Side-chain replacements in a minibinder against an RHS repeat protein

The target was an RHS repeat protein from Alphaproteobacteria.

Target sequence: MANKRITDLQAKTLPYAGGEVGVVDDGTTTYRADLRYWGLANAAMTYNPDGTMATLTKAGRTTTFTYTDGVLTGTSDGAVSRTFGYDGSGRMTSVTVS

Starting binder sequence: SKEADAGIARLEEMRKKGKDKYMAATAINIFGGLAKQSPVLAREFLEKLEKKGEKDPNLKLIFQVIKMPYDILFN

Structure prediction before any mutation:
Amino acid sequence: MANKRITDLQAKTLPYAGGEVGVVDDGTTTYRADLRYWGLANAAMTYNPDGTMATLTKAGRTTTFTYTDGVLTGTSDGAVSRTFGYDGSGRMTSVTVS
Amino acid sequence: SKEADAGIARLEEMRKKGKDKYMAATAINIFGGLAKQSPVLAREFLEKLEKKGEKDPNLKLIFQVIKMPYDILFN
């Protein structure tokens, strides 16, 4: 029986229609995995007393959201910080990365 | 789903009521609430927000705010 490698497979053309699957292996069993569920499976969130989100944590990285009077002013994950600017009508108009 | 559609509609309603400055904080909370129910709902909300942002610079920036933690989740 000839071995099949992932590079032997035909590449699927974008865009994906949905329902596409990937392969996962845990060292014992190979499973099919629905690619639509790859996203947020291990995220944890915390909230400020006023109900706004304070942190989002995934894979050991925590993003902290900062607010002034209920208005989002920044995010930080320890490596990248962002500050958000607003115009006189209150619309977000800029993101400054530091 | 109707949950993701409702999230988008709430953001659009806030803009019509002149509450633009709270939209990013609200979008983050909508995302968090949907993520607690199902990762699929949270992803659908982000996808719909991304599509709306193609023609709306303010929604595009709001999408970018949420996209960073979302990109971490599937990189």
């Amino acid at each position: 029986m000839a071995n099949k490698r992932i590079t032997d497979l035909q590449a699927k053309t974008l865009p994906y229609a949905g329902g596409e699957v990937g392969v996962v292996d845990d060292g014992t069993t190979t499973y099919r995995a629905d690619l639509r569920y790859w996203g947020l499976a291990n995220a944890a969130m915390t909230y400020n007393p006023d109900g706004t989100m304070a942190t989002l944590t995934k894979a050991g990285r925590t993003t902290t959201f900062t607010y002034t009077d209920g208005v989002l002013t920044g995010t930080s994950d320890g490596a990248v910080s962002r500050t958000f600017g607003y115009d006189g009508s209150g619309r977000m108009t800029s993101v400054t990365v530091s | 789903s109707k949950e993701a559609d409702a999230g988008i509609a709430r953001l659009e309603e806030m803009r019509k009521k002149g509450k633009d400055k709270y939209m990013a904080a609200t979008a983050i909370n909508i995302f968090g609430g949907l993520a607690k129910q199902s990762p699929v709902l949270a992803r659908e909300f982000l996808e719909k927000l991304e599509k709306k942002g193609e023609k709306d610079p303010n929604l595009k920036l709001i999408f970018q705010v949420i996209k960073m933690p979302y990109d971490i989740l599937f990189n």

Nothing was tested in the laboratory, and all structures and effects on binding are computed predictions.

Trial 1. The starting binder received glycine in place of Ala25, which lay against target Tyr67, and glutamine in place of Val65, which contacted target Leu72, Phe84 and Met92. It was now predicted to bind much less readily. Gly25 only grazed the target, and Gln65 kept Phe84 alone. Glycine can destabilize a helix and a polar amide suits a hydrophobic patch poorly, so either may have contributed.

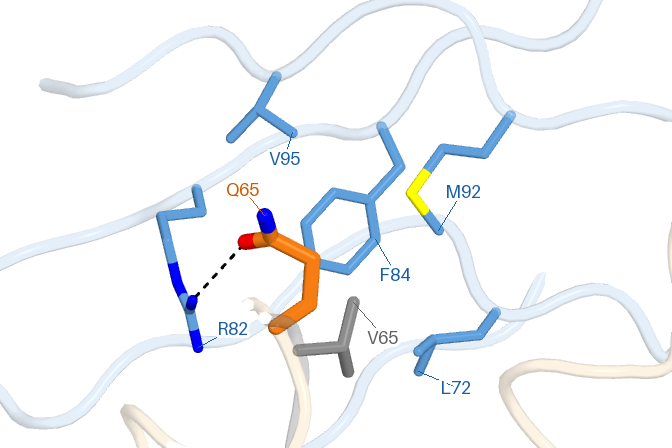
Glutamine (orange, new) in place of Val65 (gray, old), with target Leu72, Phe84 and Met92 (blue). The close-ups each come from a single predicted structure, whose polar contacts are dashed; the text follows the consensus of the predictions, so the two can differ.

Trial 2. Proline was tried in place of Asp20, which touched target Arg91, with histidine in place of Phe31, which touched target Leu40. The model estimated that binding changed little. Pro20 met target Gly90 and Arg91, His31 made no lasting contact, and binder Asn58 lost its hydrogen bond to the backbone of target Met92. The lost contacts were perhaps minor, or offset by the new one.

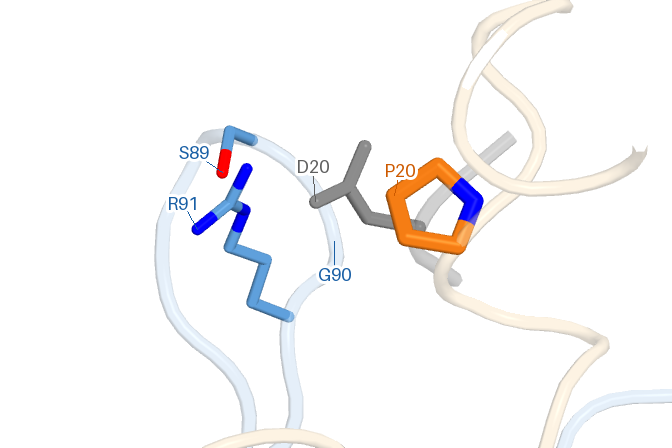
Proline in place of Asp20, with target Ser89, Gly90 and Arg91.

Trial 3. Helix 2 received phenylalanine in place of Tyr22, methionine in place of Ala24 and glutamine in place of Asn29. Tyr22 had rested on target Gly70 and Val71, Ala24 had touched target Leu72, and Asn29 had hydrogen-bonded to the backbone of target Gly51 and Met53. The variant was predicted to be a far looser binder than the best design so far. It could not be placed reliably on the target. Longer side chains at 24 and 29 may have crowded a close fit, but no single cause could be identified.

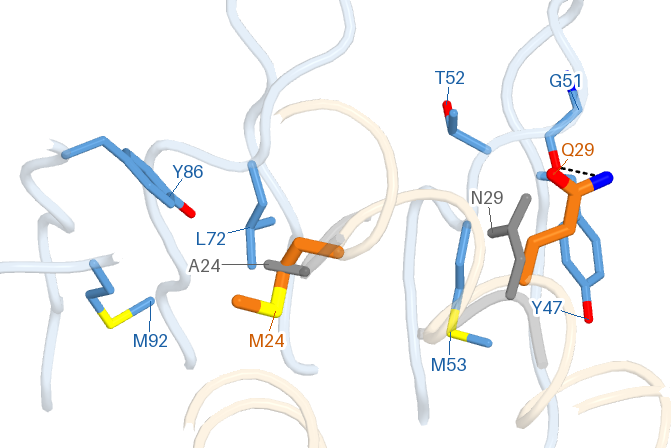
Glutamine in place of Asn29 and methionine in place of Ala24, with target Gly51, Met53 and Leu72.

Trial 4. Asparagine was put in place of Lys21, which contacted target Val71 and Gly90, and glycine in place of Val40, which touched target Tyr37. Against the best design so far, predicted binding was roughly equivalent. Asn21 kept both contacts, including a backbone-to-backbone hydrogen bond with Gly90 that needs no particular side chain. Gly40 lost contact and binder Val65 left target Leu72, apparently at little cost.

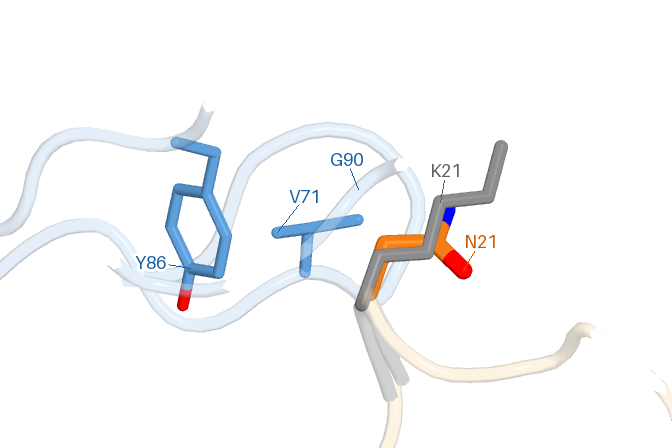
Asparagine in place of Lys21, with target Val71, Tyr86 and Gly90.

Trial 5. The replacements were tyrosine in place of Val40, next to target Tyr37, and proline in place of Leu61, which lay on target Met92 and Thr93. According to the prediction, the binder was about as good at holding the target. Tyr40 found no stable partner, Pro61 kept only Met92, and binder Asn58 again lost its hydrogen bond. With both glycine and tyrosine tolerated, binder position 40 seemed unimportant.

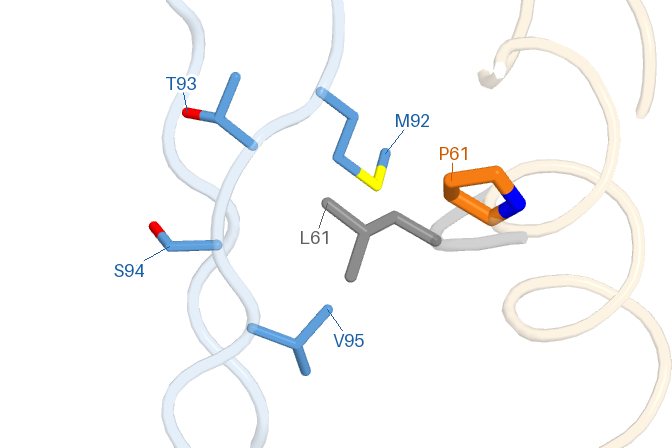
Proline in place of Leu61, with target Met92, Thr93, Ser94 and Val95.

Trial 6. Glutamine was introduced in place of both Arg43, which brushed target Arg36 and Tyr37, and Leu73, which touched target Lys58. The computed outcome for binding was essentially no change. Gln43 settled against Tyr37, while Gln73 made no persistent contact. These sites probably contributed little, or the gain and loss cancelled.

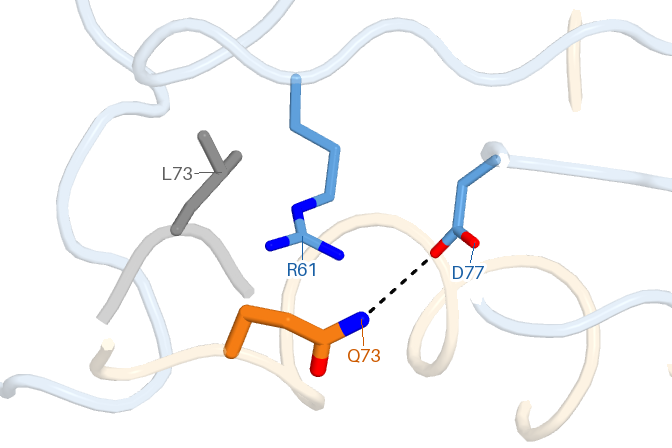
Glutamine in place of Leu73, with target Arg61 and Asp77 and the earlier binder overlaid on the new pose.

Trial 7. The binder received alanine in place of Asp20, beside target Arg91, and aspartate in place of Met68, which lay against target Arg82. It was now predicted to bind more readily, and both replacements were carried forward. Asp68 formed a salt bridge with Arg82 and a backbone hydrogen bond to target Arg61, while Ala20 contacted target Gly90 and Arg91. The new charge pair was a plausible source of the gain, though it was not tested alone. Binder Arg15 also came close to Arg91, bringing two positive charges together.

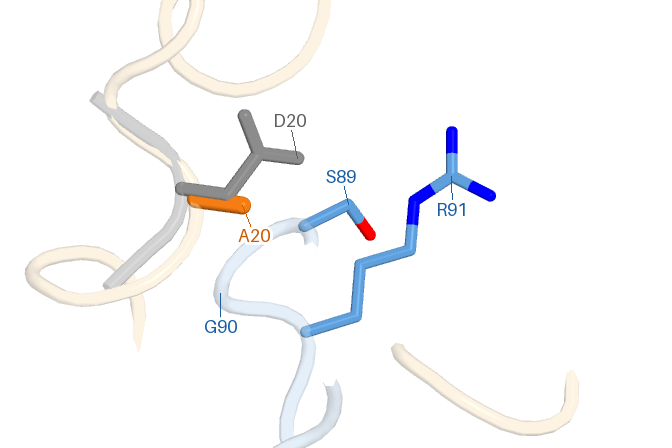
Alanine in place of Asp20, with target Ser89, Gly90 and Arg91.

Trial 8. Methionine was tried in place of Ile28, which contacted target Met53, Phe65 and Leu72, with glycine in place of Asn29, which hydrogen-bonded to the target backbone. The model estimated that the pair diminished binding. Met28 no longer reached Leu72, Gly29 made no lasting contact, and binder Lys36 left target Tyr47. Losing the hydrogen bonds and making the helix more flexible were both possible causes.

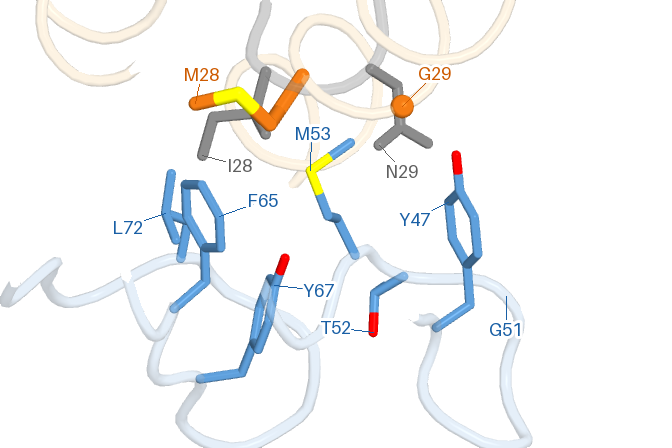
Methionine in place of Ile28 and glycine in place of Asn29, with target Gly51, Met53, Phe65 and Leu72.

Trial 9. This variant had tyrosine in place of Lys21, glutamate in place of Phe31 and valine in place of Leu61. The old residues had, respectively, contacted target Val71 and Gly90, grazed target Leu56, and lain on target Met92 and Thr93. It was predicted to be a much looser binder than the best design so far. No dependable pose emerged, so contacts could not explain the result. All three positions had tolerated other residues, but a bulky ring at 21 or a charge near hydrophobic surface at 31 may have been harder to accommodate.

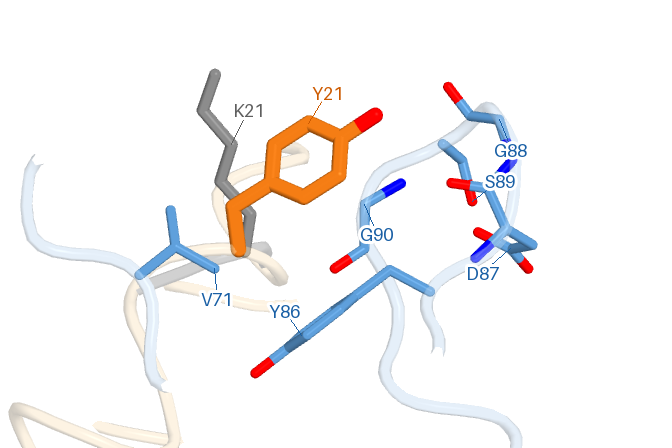
Tyrosine in place of Lys21, overlaid on the earlier design's pose, with target Val71, Tyr86 and Gly90.

Trial 10. Helix 2 received tryptophan in place of Ala20, tyrosine in place of Ala25 and leucine in place of Ile28. On the target, Ala20 had touched Gly90 and Arg91, Ala25 had touched Tyr67, and Ile28 had touched Met53, Phe65 and Leu72. Against the best design so far, predicted binding was far weaker. Trp20 kept its partners and Tyr25 added target Thr52, but Leu28 lost Leu72 and binder Tyr22 left target Gly70. Two large rings may have kept the helix from seating well, although the contacts alone did not account for so large a decline.

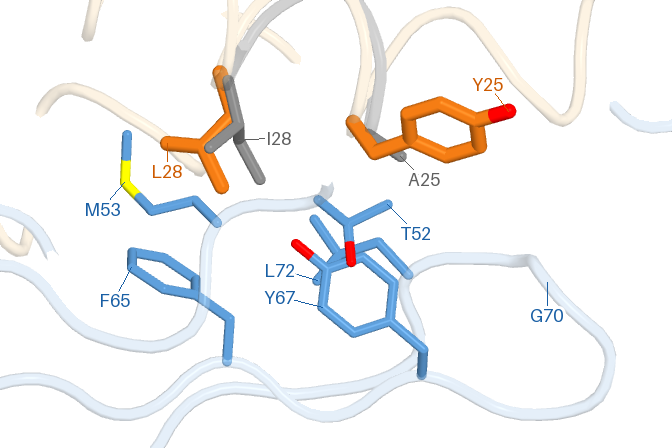
Leucine in place of Ile28 and tyrosine in place of Ala25, with target Thr52, Met53, Phe65, Tyr67 and Leu72.

Trial 11. Glutamate was put in place of Arg15, which sat against target Arg91, and isoleucine in place of Pro69, which contacted target Leu56, Thr63 and Phe65. According to the prediction, the binder became better at holding the target, and both replacements were kept. Glu15 and binder Asp56 each formed a salt bridge with Arg91. Ile69 retained only Phe65, while binder Ile72 picked up Leu56. Turning repulsion into attraction probably helped, and removing a proline may also have steadied helix 4.

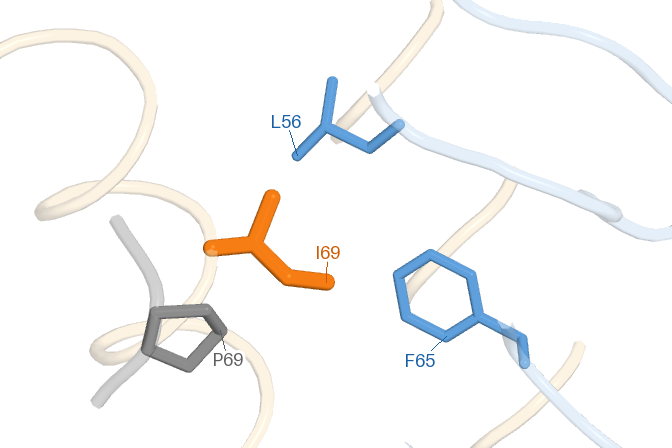
Isoleucine in place of Pro69, with target Leu56 and Phe65 and the earlier binder overlaid on the new pose.

Trial 12. Arginine was introduced in place of Leu46, which had no regular target contact, and isoleucine in place of Val65, then touching target Phe84 and Met92. The computed outcome for binding was little or no change. Arg46 stayed clear of the target and Ile65 kept both partners, suggesting that the patch accepted a slightly larger branched hydrophobic residue.

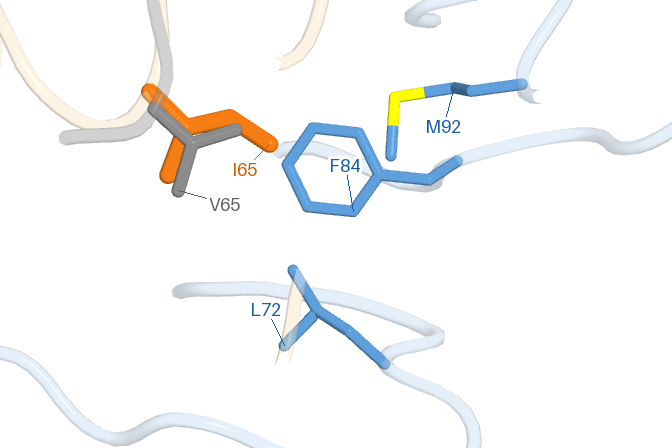
Isoleucine in place of Val65, with target Leu72, Phe84 and Met92.

Trial 13. The binder received glycine in place of Asp68, the salt-bridge partner of target Arg82, and methionine in place of Phe74, which touched target Leu40. It was now predicted to bind less readily. Gly68 made no stable contact, Met74 moved to target Arg36 and Gly39, and binder Ile72 lost target Leu56 and Lys58. The decline was consistent with a useful charge pair at 68, though helix flexibility or the missing ring could also have mattered.

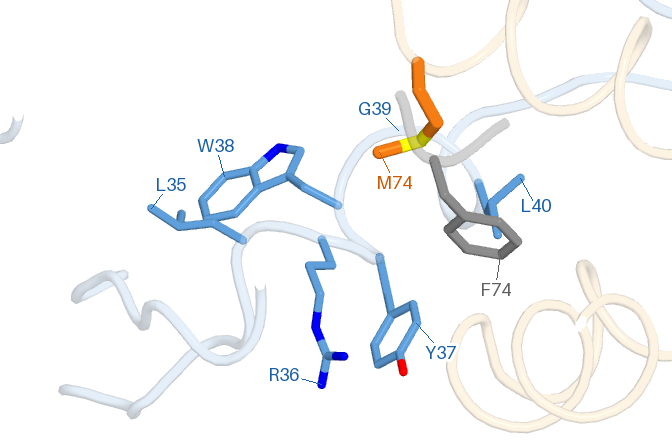
Methionine in place of Phe74, with target Arg36, Gly39 and Leu40.

Trial 14. Valine was tried in place of Gly32, which only skimmed target Met45 and Met53. With it came asparagine in place of Lys2 and lysine in place of Arg43, neither of which had a lasting target contact. The model estimated that the set boosted binding, and all three were carried forward. Val32 nestled against both methionines, while Asn2 and Lys43 remained without partners. Binder Leu61 gained target Val95, and binder Lys36 traded its hydrogen bond to target Tyr47 for contact with target Leu40. Filling a hydrophobic gap at 32 was the likeliest explanation, though not an isolated one.

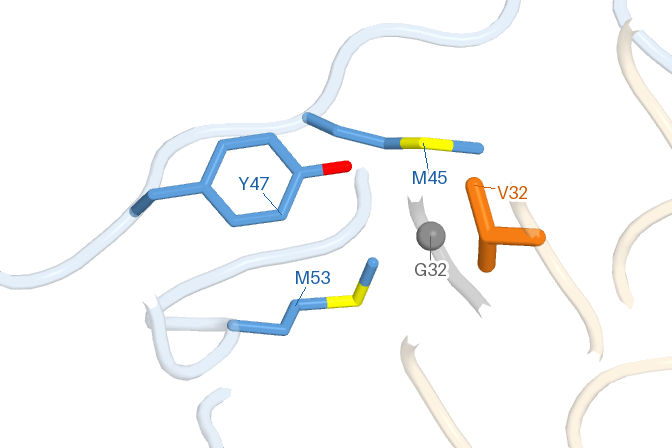
Valine in place of Gly32, with target Met45, Tyr47 and Met53.

Trial 15. The replacements were glutamine in place of Lys21, next to target Val71 and Gly90, and phenylalanine in place of Val32, on target Met45 and Met53. They were predicted to make a looser binder than the best design so far. Gln21 preserved the old contacts. Phe32 additionally reached target Leu40 and Leu56, but the binder shifted and its Leu61 lost target Val95. The ring was probably too large for the gap.

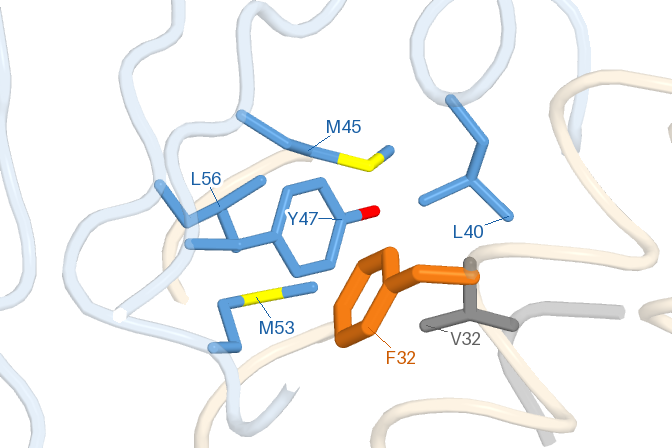
Phenylalanine in place of Val32, with target Leu40, Met45, Met53 and Leu56.

Trial 16. Proline was put in place of Ala20, which touched target Gly90, and alanine in place of Val32, which touched target Met45 and Met53. Against the best design so far, predicted binding was about equivalent. Pro20 added target Arg91. Ala32 kept only Met45, but binder Ile28 regained target Leu72 and binder Lys36 recovered its hydrogen bond to target Tyr47. A methyl group at 32 may thus have sufficed, helped by these adjustments.

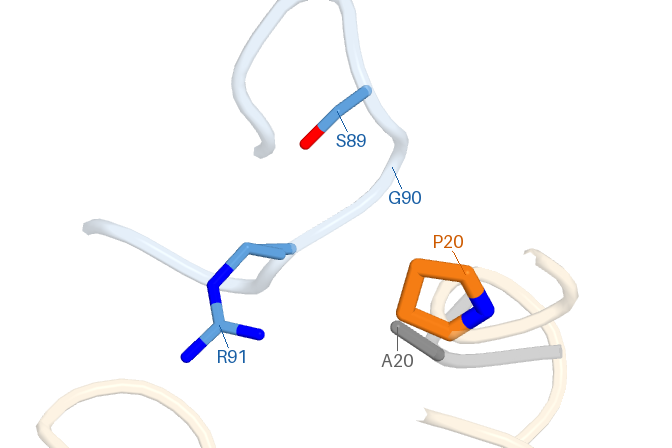
Proline in place of Ala20, with target Ser89, Gly90 and Arg91.

Trial 17. This variant had leucine in place of Glu3, tryptophan in place of Leu61 and valine in place of Ile62. Glu3 had no regular target contact, Leu61 lay along target Met92 to Val95, and Ile62 grazed Met92. According to the prediction, the binder became worse at holding the target. Trp61 kept the same partners and neither Leu3 nor Val62 had any, while binder Ala20 and Val32 lost target Gly90 and Met53, respectively. The larger ring may have displaced the binder a little.

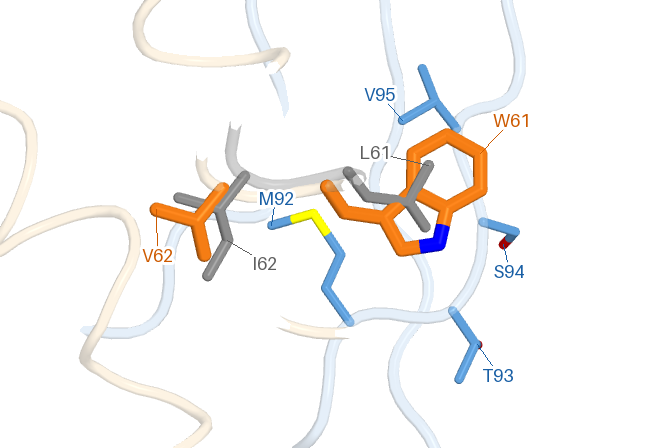
Tryptophan in place of Leu61 and valine in place of Ile62, with target Met92, Thr93, Ser94 and Val95.

The best design overall came from trial 14 and carried Asn2, Glu15, Ala20, Val32, Lys43, Asp68 and Ile69. It was predicted to bind far better than the starting binder, with a confidently modelled interface.

Final binder sequence: SNEADAGIARLEEMEKKGKAKYMAATAINIFVGLAKQSPVLAKEFLEKLEKKGEKDPNLKLIFQVIKDIYDILFN

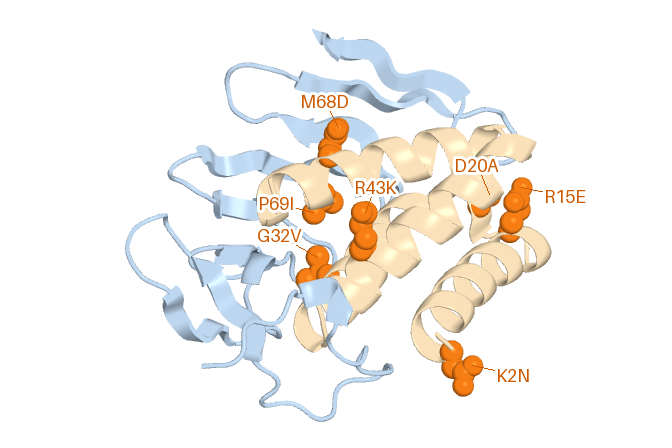
The final complex, with the target in pale blue, the binder in pale orange and side chains that differ from the start as orange spheres.

The predictions favored a binder that laid helices 2 and 4 across the target's hydrophobic strands, using small to medium nonpolar side chains. In helix 2, these were alanine at 24 and 25 against target Leu72 and Tyr67, isoleucine at 28 on target Met53 and Phe65, and valine or alanine at 32 by target Met45. In helix 4, they were leucine at 61 along target Met92 to Val95, valine or isoleucine at 65 on target Phe84, and isoleucine at 69 on target Phe65. Acidic residues were favored opposite the target's arginines, with binder Glu15 and Asp56 facing Arg91 and binder Asp68 facing Arg82. Binder Asn29 and the backbone at 21 supplied hydrogen bonds to the target's main chain, while binder positions 40, 43 and 46 tolerated change.

Because replacements were always made in groups, the cautions are inferences. The predictions argued against large aromatic residues at binder positions 20, 21, 25, 32 and 61, glycine at 25, 29 and 68, a polar residue at 65, and a positive charge at 15. A close, uncrowded fit appeared to matter more than reaching additional target residues.